# Engineering an antibody against CyaY

A tryptophan, set in a loop just beyond a strongly acidic helix, marks one edge of this site on the iron-sulfur cluster assembly protein CyaY. The binder is an antibody Fv.

Target sequence: MNNAEYIEIAEALYEVIEDTLDNWSEPNGVALDYENASGVLTIDCEDTNTQVIISRQQATHQIWVAAKSGGFHLVHDDKVWRCTKTDETLGELLSRTCTEQSSADVSFHHVDNVMDD

Starting design: VH: DVQLQESGPSLVKPSQTLSLTCSVTGDSSKFKIISWIRKFPGNRLEYMGYVLNPLYYRYNPSLKSRISITRDTSKNQYYLDLNSVTTEDTATYYCANGSGEYWGQGTLVTVSA VL: DIVLTQSPATLSVTPGNSVSLSCRASQSVQNFLHWYQQKSHESPRLLIKFAKFRESGIPSRFSGSGSGTDFTLSINSVETEDFGMYFCQQNYGKPYTFGGGTKLEIK

Predicted starting complex, target first:
Amino acid sequence: MNNAEYIEIAEALYEVIEDTLDNWSEPNGVALDYENASGVLTIDCEDTNTQVIISRQQATHQIWVAAKSGGFHLVHDDKVWRCTKTDETLGELLSRTCTEQSSADVSFHHVDNVMDD
Amino acid sequence: DVQLQESGPSLVKPSQTLSLTCSVTGDSSKFKIISWIRKFPGNRLEYMGYVLNPLYYRYNPSLKSRISITRDTSKNQYYLDLNSVTTEDTATYYCANGSGEYWGQGTLVTVSA
Amino acid sequence: DIVLTQSPATLSVTPGNSVSLSCRASQSVQNFLHWYQQKSHESPRLLIKFAKFRESGIPSRFSGSGSGTDFTLSINSVETEDFGMYFCQQNYGKPYTFGGGTKLEIK
Repeated sequence: MNNAEYIEIAEALYEVIEDTLDNWSEPNGVALDYENASGVLTIDCEDTNTQVIISRQQATHQIWVAAKSGGFHLVHDDKVWRCTKTDETLGELLSRTCTEQSSADVSFHHVDNVMDD
Repeated sequence: DVQLQESGPSLVKPSQTLSLTCSVTGDSSKFKIISWIRKFPGNRLEYMGYVLNPLYYRYNPSLKSRISITRDTSKNQYYLDLNSVTTEDTATYYCANGSGEYWGQGTLVTVSA
Repeated sequence: DIVLTQSPATLSVTPGNSVSLSCRASQSVQNFLHWYQQKSHESPRLLIKFAKFRESGIPSRFSGSGSGTDFTLSINSVETEDFGMYFCQQNYGKPYTFGGGTKLEIK
């Protein structure tokens, strides 16, 4: 993966994450606000006054997630973003961390959707 | 104050390409995903697919290589192309946002010789 | 494909009575099950999202329940404006699918 490909994939991923937050975080009674500032996506978990932070790491072609439970590094495996430590997909990781830091279940299932081949 | 509007031909001949446009007016910040849905005679609904961006899209496998869904964010327009149509493609075609909060009014497309 | 089976196909009700509409999935969709109403000559209208959450502007007489494979839409004290088609829809599995619908008609 070259830098141009990484930027395209990461930008597309951020659109999916934001669409997920805009369209369904409230249905489970979870208050999740977010801000995207220059590739750093901060999810505010208001119920616990904590954050989950997603950042682009262009030099390593990774996505990094910082949550209360720790820091996580994800690589793209030609289909999904996958954590190098836990083997979770990004959708699974965000679902777990946002649920752990919230008062109800939160699903990022659609973040792992890939384009139809 | 968001509106979606489908536009395109109401009559298409078999073997031609059906091309429809979904135009979005109002606050488009909520319209990252646009879906196409069709309703056949007899009240059967079929989810045709969606587009978010060139890397995140999904087509119904029943439509396989016949379908293309694209967007032009500079025009706030989204496009459906369905190739090689038959009379079985006669339906009312809708565009909707990803959550299903907003739907266009629908456009009836008849495929007939 | 995940098949959504709605029953009954047609439900006749006298206004003021309550009804329940069933949607059953061929495999689990978790809570990714949504309910739509479609009246004659109108576009579908989202009623219930994620099995049980009413969309803004939907009257409180509409409620949803269930998870996994078995889902119910309830309409308490049906009004004459409620008749029409009701569809369930899942967006968990590939492809997204709709149920066959239940026609609610005034008895």

None of these antibodies has been made or assayed; their structures and binding effects are predictions. The prefixes H: and L: mark heavy- and light-chain residues, and unprefixed residues belong to the target. Numbering is sequential along each chain and follows no antibody scheme. Each mutant is built from, and compared with, the best design so far, called the template.

## 1. H:Tyr56Asp/L:Phe50Ile

H:Tyr56 lies against Ala12, Leu13, Val16 and Asn113, while L:Phe50 meets Trp24 and Pro27. The predicted interaction with the target suffers greatly. No reliable pose emerges. A charge beside nonpolar residues and the loss of a ring beside Trp24 could both be costly.

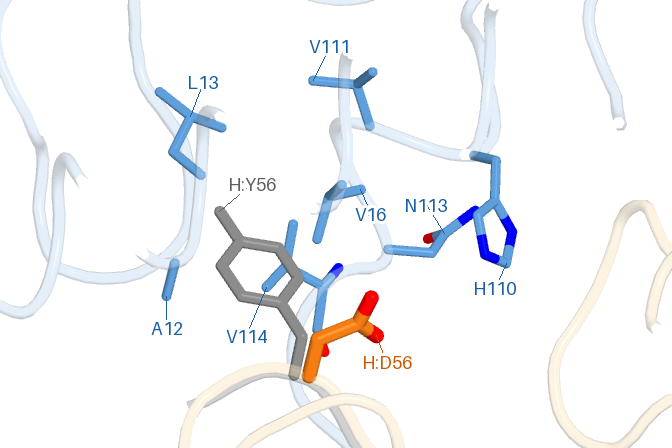
H:Tyr56Asp near Ala12, Leu13 and Val16, with the old side chain gray, the new one orange and target residues blue. These views use one predicted model apiece and draw its polar contacts as dashes; some don't hold up in repeat predictions, and the text doesn't count them.

## 2. H:Pro54Leu/H:Arg58Lys/L:Tyr92Ile

H:Pro54 grazes Met115, H:Arg58 touches Asn113, and L:Tyr92 rests on His109, hydrogen-bonding to it through its own backbone. With these replacements, predicted binding is far down against the template. The complex cannot be modelled with confidence, so the cause remains open.

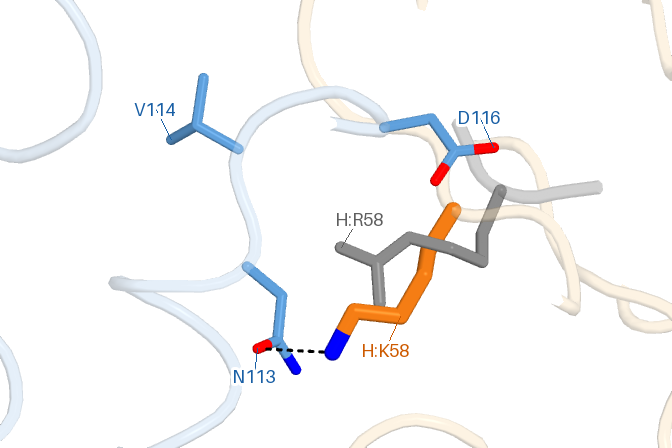
H:Arg58Lys with Asn113, Val114 and Asp116.

## 3. H:Tyr56Phe/H:Tyr57Ile/H:Arg58Phe

H:Tyr56 covers the Ala12 patch, H:Tyr57 touches Met115 and pairs backbones with Asp116, and H:Arg58 meets Asn113. What happens to computed binding is that it goes down. H:Phe56 keeps Ala12 and Val16, but H:Ile57 and H:Phe58 only brush Asp116, suggesting a weaker hold on the target's tail.

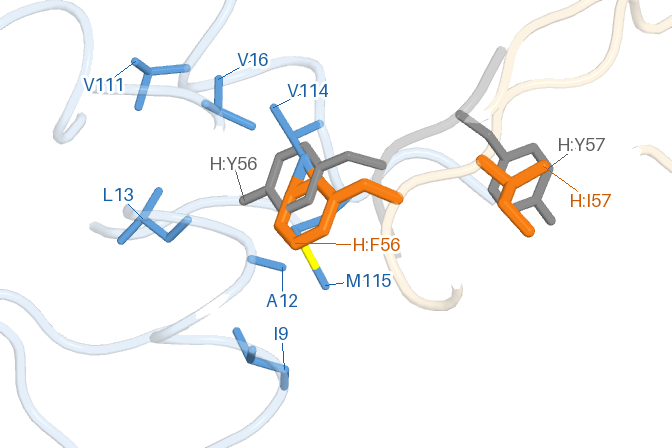
H:Tyr56Phe/H:Tyr57Ile with Ala12, Val16, Val114 and Met115.

## 4. H:Leu52Pro/H:Ser99Pro

H:Leu52 sits against Glu15 and Val16, and H:Ser99 just reaches Asn23. In short, much worse binding is expected. No dependable pose is found. Proline restricts the backbone and lacks an amide hydrogen, so either loop may be distorted.

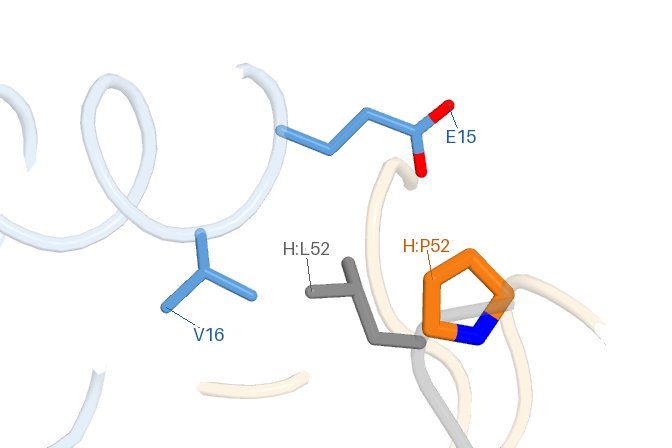
H:Leu52Pro with Glu15 and Val16.

## 5. H:Tyr57Trp/L:Phe32Tyr

H:Tyr57 lies along Met115 and Asp116, while L:Phe32 contacts Ser107, His109 and His110. This mutant is flagged as probably looser than the template in the prediction. L:Tyr32 keeps its contacts and adds a hydrogen bond to Ser107. H:Trp57 loses Met115 and the backbone bond to Asp116, making it the likelier cause.

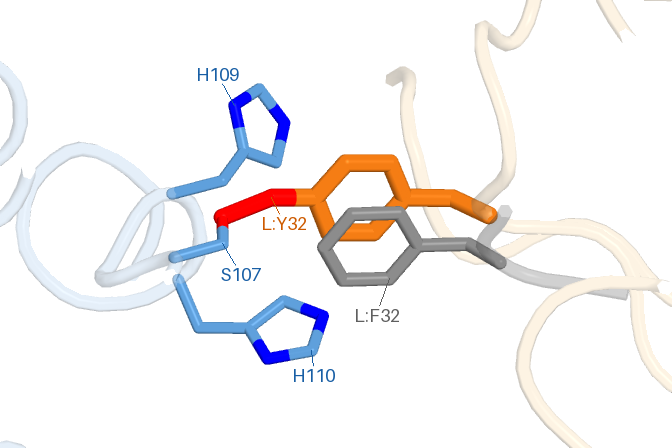
L:Phe32Tyr with Ser107, His109 and His110.

## 6. H:Leu55Val/H:Tyr57Met/L:Phe32Pro

H:Leu55 touches Glu8, Ile9, Ala12 and Met115, H:Tyr57 holds the tail, and L:Phe32 covers both histidines. The modelled interaction suffers severely. The antibody has no convincing placement, perhaps because two contacting rings vanish as the leucine is shortened.

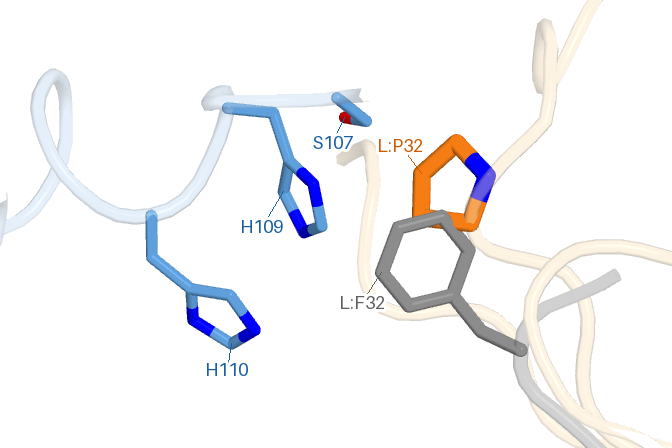
L:Phe32Pro with Ser107, His109 and His110.

## 7. H:Gly98Phe/L:Phe32Tyr/L:Asn91Asp

H:Gly98 has no consistent contact, L:Phe32 rests on Ser107 and the histidines, and the L:Asn91 backbone hydrogen-bonds to His110. With this trio, predicted binding is up, and the mutant becomes the template.

The pose shifts. H:Phe98 presses against His110 and Val114, L:Tyr32 hydrogen-bonds to Ser107 and the His109 backbone, and L:Asp91 adds a hydrogen bond to His110. H:Tyr50 also gains a bond to the Val114 backbone. Histidine suits both aromatic and polar partners, so enclosing this pair plausibly helps, although no single replacement can be credited.

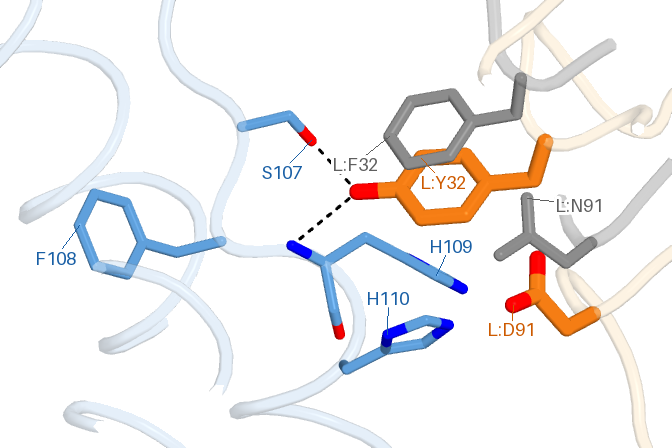
L:Phe32Tyr/L:Asn91Asp with Ser107, His109 and His110.

## 8. H:Tyr56Phe/H:Ser99Phe/H:Glu101Thr

H:Tyr56 now contacts Ile9, Ala12 and Met115. H:Ser99 skims Asn23, and H:Glu101 has no regular partner. What follows is a fall in computed binding. H:Phe56 keeps the same neighbors, while H:Phe99 reaches Asp19, Asn23 and His110. Its bulk may displace the first heavy-chain loop, since H:Lys32 loses packing with Glu18 and H:Ile33 with Asp19.

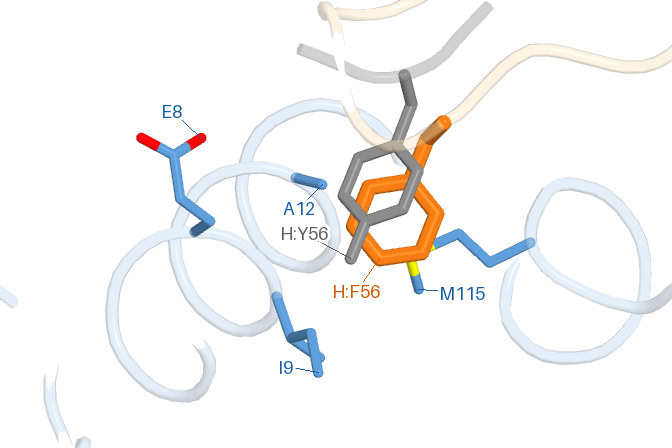
H:Tyr56Phe with Glu8, Ile9, Ala12 and Met115.

## 9. H:Tyr56Phe/L:Gln30Lys

H:Tyr56 occupies the Ile9, Ala12 and Met115 patch, whereas L:Gln30 makes no lasting contact. The short version is that far weaker binding is predicted. The antibody shifts, moving H:Phe56 toward Val16 and Val114. H:Phe98 loses Val114, and H:Arg58 loses its bond to the Asp116 backbone. These losses may explain the drop, but their trigger is unclear, as L:Lys30 also finds no partner.

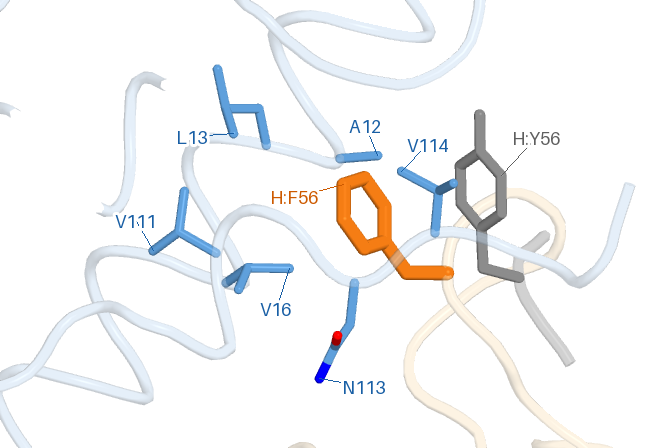
H:Tyr56Phe with Ala12, Val16, Asn113 and Val114, the old binder superimposed on the new pose.

## 10. H:Tyr56Phe/H:Ser99Phe

H:Tyr56 sits on the same nonpolar patch, and H:Ser99 lightly touches Asn23. The prediction flags this pair as much looser than the template. No trustworthy pose results. Mutant 8 differs only by H:Glu101Thr, which therefore appears to soften the loss, possibly by removing negative charge near an acidic target.

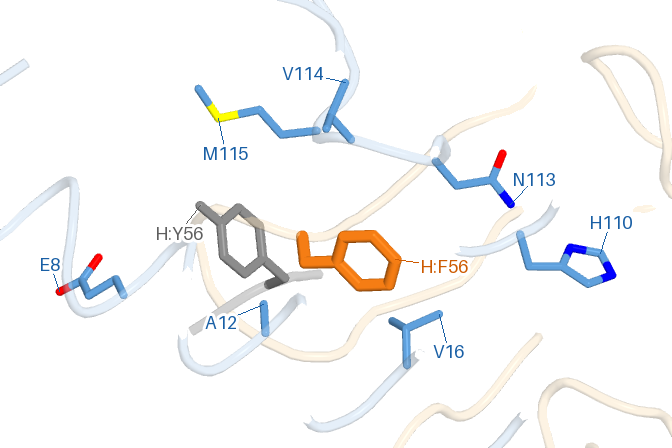
H:Tyr56Phe with Ala12, Val16, Val114 and Met115.

## 11. H:Ser99Asp/L:Asp91Tyr/L:Tyr92Ile

H:Ser99 grazes Asn23, L:Asp91 hydrogen-bonds to His110, and L:Tyr92 holds His109. The interaction is predicted to suffer badly. The pose is uncertain, but changing two histidine partners while adding a carboxylate near the acidic helix is a plausible cause.

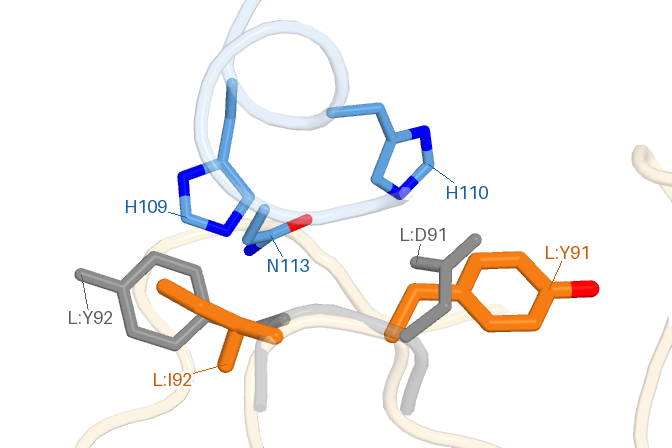
L:Asp91Tyr/L:Tyr92Ile with His109, His110 and Asn113, the mutant superimposed on the template's pose.

## 12. H:Ser29Val/H:Leu55Arg/H:Tyr56Phe

H:Ser29 lacks a stable contact, H:Leu55 touches only Glu8, and H:Tyr56 covers Ile9, Ala12 and Met115. With these replacements, modelled binding is up, and all three enter the template.

H:Arg55 forms a salt bridge with Glu8, H:Phe56 retains its patch, and H:Val29 has no regular partner. L:Tyr32 trades Ser107 for Asn113, and H:Ile33 gains Val114. The new charge pair is the most evident explanation, though it is not isolated. Every earlier mutant with H:Phe56 fares poorly, so that residue may simply be tolerated here.

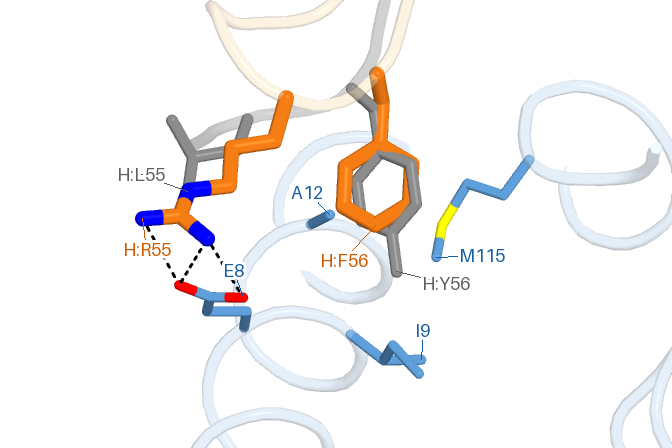
H:Leu55Arg/H:Tyr56Phe with Glu8, Ile9, Ala12 and Met115.

## 13. H:Lys30Gly/H:Phe31Tyr/H:Phe98Asp

H:Lys30 touches Asp22, H:Phe31 meets Asn23, and H:Phe98 lies against His110 and Val114. What happens to predicted binding is a steep fall. No pose is well supported. Losing the ring over Val114 and making the antibody more negative could each contribute.

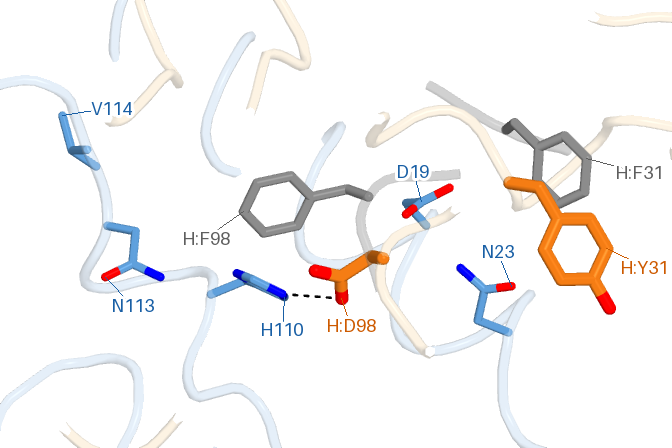
H:Phe31Tyr/H:Phe98Asp with Asp19, Asn23, His110 and Val114.

## 14. H:Lys32Arg/H:Ser99Phe/L:Arg54Leu

H:Lys32 touches Glu15, bonds through its backbone to Asp19 and forms a salt bridge with Asp22. H:Ser99 now hydrogen-bonds to His110, and L:Arg54 rests on Pro27. In brief, much poorer binding is expected.

H:Arg32 bridges Glu18 and Asp22, but L:Leu54 leaves the target. H:Phe99 exchanges the hydrogen bond for packing among Asp19, Thr20, Asn23 and His110, while H:Arg58 loses its bond to the Met115 backbone. The losses apparently outweigh the added contacts.

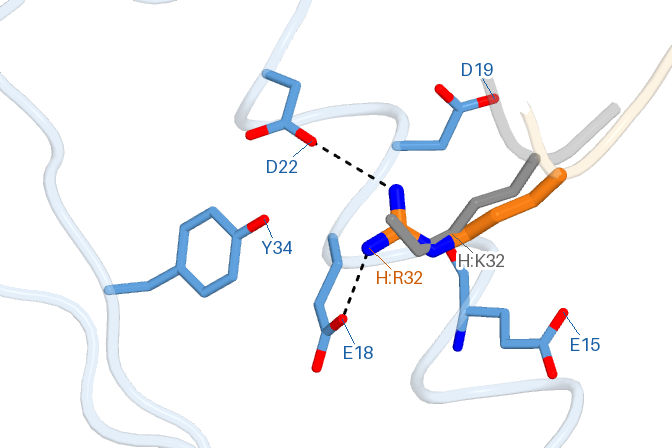
H:Lys32Arg with Glu15, Glu18, Asp19, Asp22 and Tyr34.

## 15. H:Phe31Lys/H:Lys32Arg/H:Ser99Phe

H:Phe31 contacts Asn23, H:Lys32 pairs with Asp22, and H:Ser99 bonds to His110. This mutant is flagged as probably looser in the modelling. In a shifted pose, H:Lys31 scarcely reaches Asp19 and Asp22, and H:Arg32 bridges only Glu15. H:Phe99 again lodges between the acidic helix and His110, where its size may unsettle neighboring contacts.

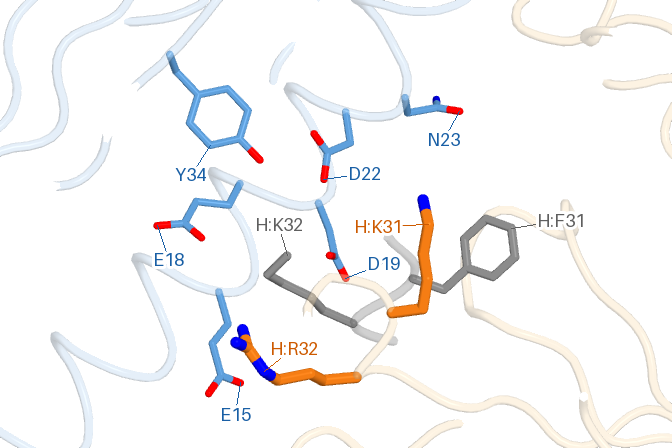
H:Phe31Lys/H:Lys32Arg with Glu15, Asp19, Asp22 and Asn23.

## 16. H:Tyr50Trp/H:Leu52Phe/L:Phe53Met

H:Tyr50 touches Val114 and bonds to its backbone, H:Leu52 meets Ala12 and Glu15, and L:Phe53 lies against Trp24 and Asp105. The computed interaction suffers heavily. Without a reliable pose, crowding by the two larger side chains and loss of the ring beside Trp24 are only possibilities.

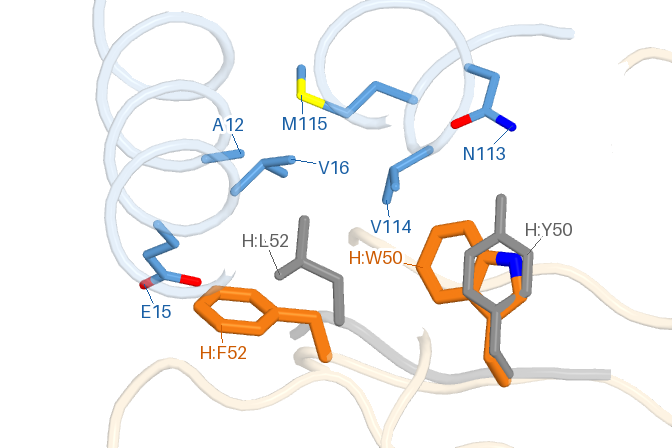
H:Tyr50Trp/H:Leu52Phe with Ala12, Glu15 and Val114, the mutant superimposed on the template's pose.

## 17. H:Lys32Arg/H:Tyr57Thr

H:Lys32 contacts Glu15, Asp19 and Asp22, while H:Tyr57 no longer touches the target consistently. With this pair, predicted binding is up against the template, and both replacements are kept.

H:Arg32 forms salt bridges with Glu15, Glu18 and Asp22 and hydrogen-bonds to Tyr34. H:Thr57 has no steady partner, so the broad guanidinium group is the likelier source of the gain, though it is never tried alone. Its earlier losses may reflect its companions, which include H:Phe99 both times.

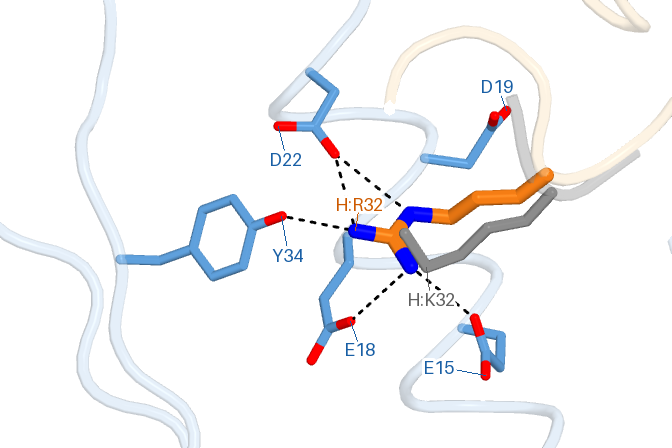
H:Lys32Arg with Glu15, Glu18, Asp19, Asp22 and Tyr34.

## What the predictions favor

Mutant 17 is the best design overall, with far better predicted binding than the start. It carries H:Ser29Val/H:Lys32Arg/H:Leu55Arg/H:Tyr56Phe/H:Tyr57Thr/H:Gly98Phe and L:Phe32Tyr/L:Asn91Asp.

Final design: VH: DVQLQESGPSLVKPSQTLSLTCSVTGDSVKFRIISWIRKFPGNRLEYMGYVLNPRFTRYNPSLKSRISITRDTSKNQYYLDLNSVTTEDTATYYCANFSGEYWGQGTLVTVSA VL: DIVLTQSPATLSVTPGNSVSLSCRASQSVQNYLHWYQQKSHESPRLLIKFAKFRESGIPSRFSGSGSGTDFTLSINSVETEDFGMYFCQQDYGKPYTFGGGTKLEIK

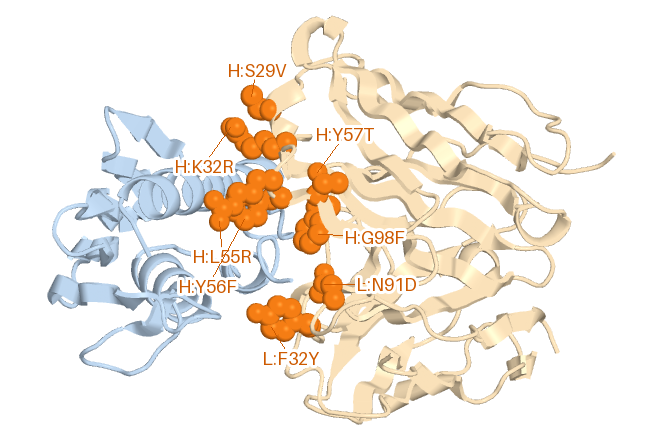
The whole final complex, with the target pale blue, the binder pale orange and side chains that differ from the start as orange spheres.

The predictions favor positive side chains placed within reach of the target's carboxylates: H:Arg32 at Glu15, Glu18 and Asp22, H:Arg55 at Glu8, and H:Arg58 at Asp117. Placement seems to matter, since the mutants adding lysine at L:30 or H:31 bring no gain.

They also favor aromatic rings on the nonpolar surfaces: H:Phe56 over Ile9, Ala12 and Met115, H:Phe98 over His110 and Val114, and L:Phe50 and L:Phe53 beside Trp24. Hydrogen-bonding partners complete the interface, with L:Tyr32 at the His109 backbone, L:Asp91 at His110 and H:Tyr50 at the Val114 backbone.

The disfavored mutants put aspartate in place of a contacting ring, introduce proline into binding loops, or enlarge H:50 and H:52 together. Every mutant that replaces the small, polar H:Ser99 also loses predicted affinity. Because the replacements come in groups, these preferences describe combinations more securely than single residues.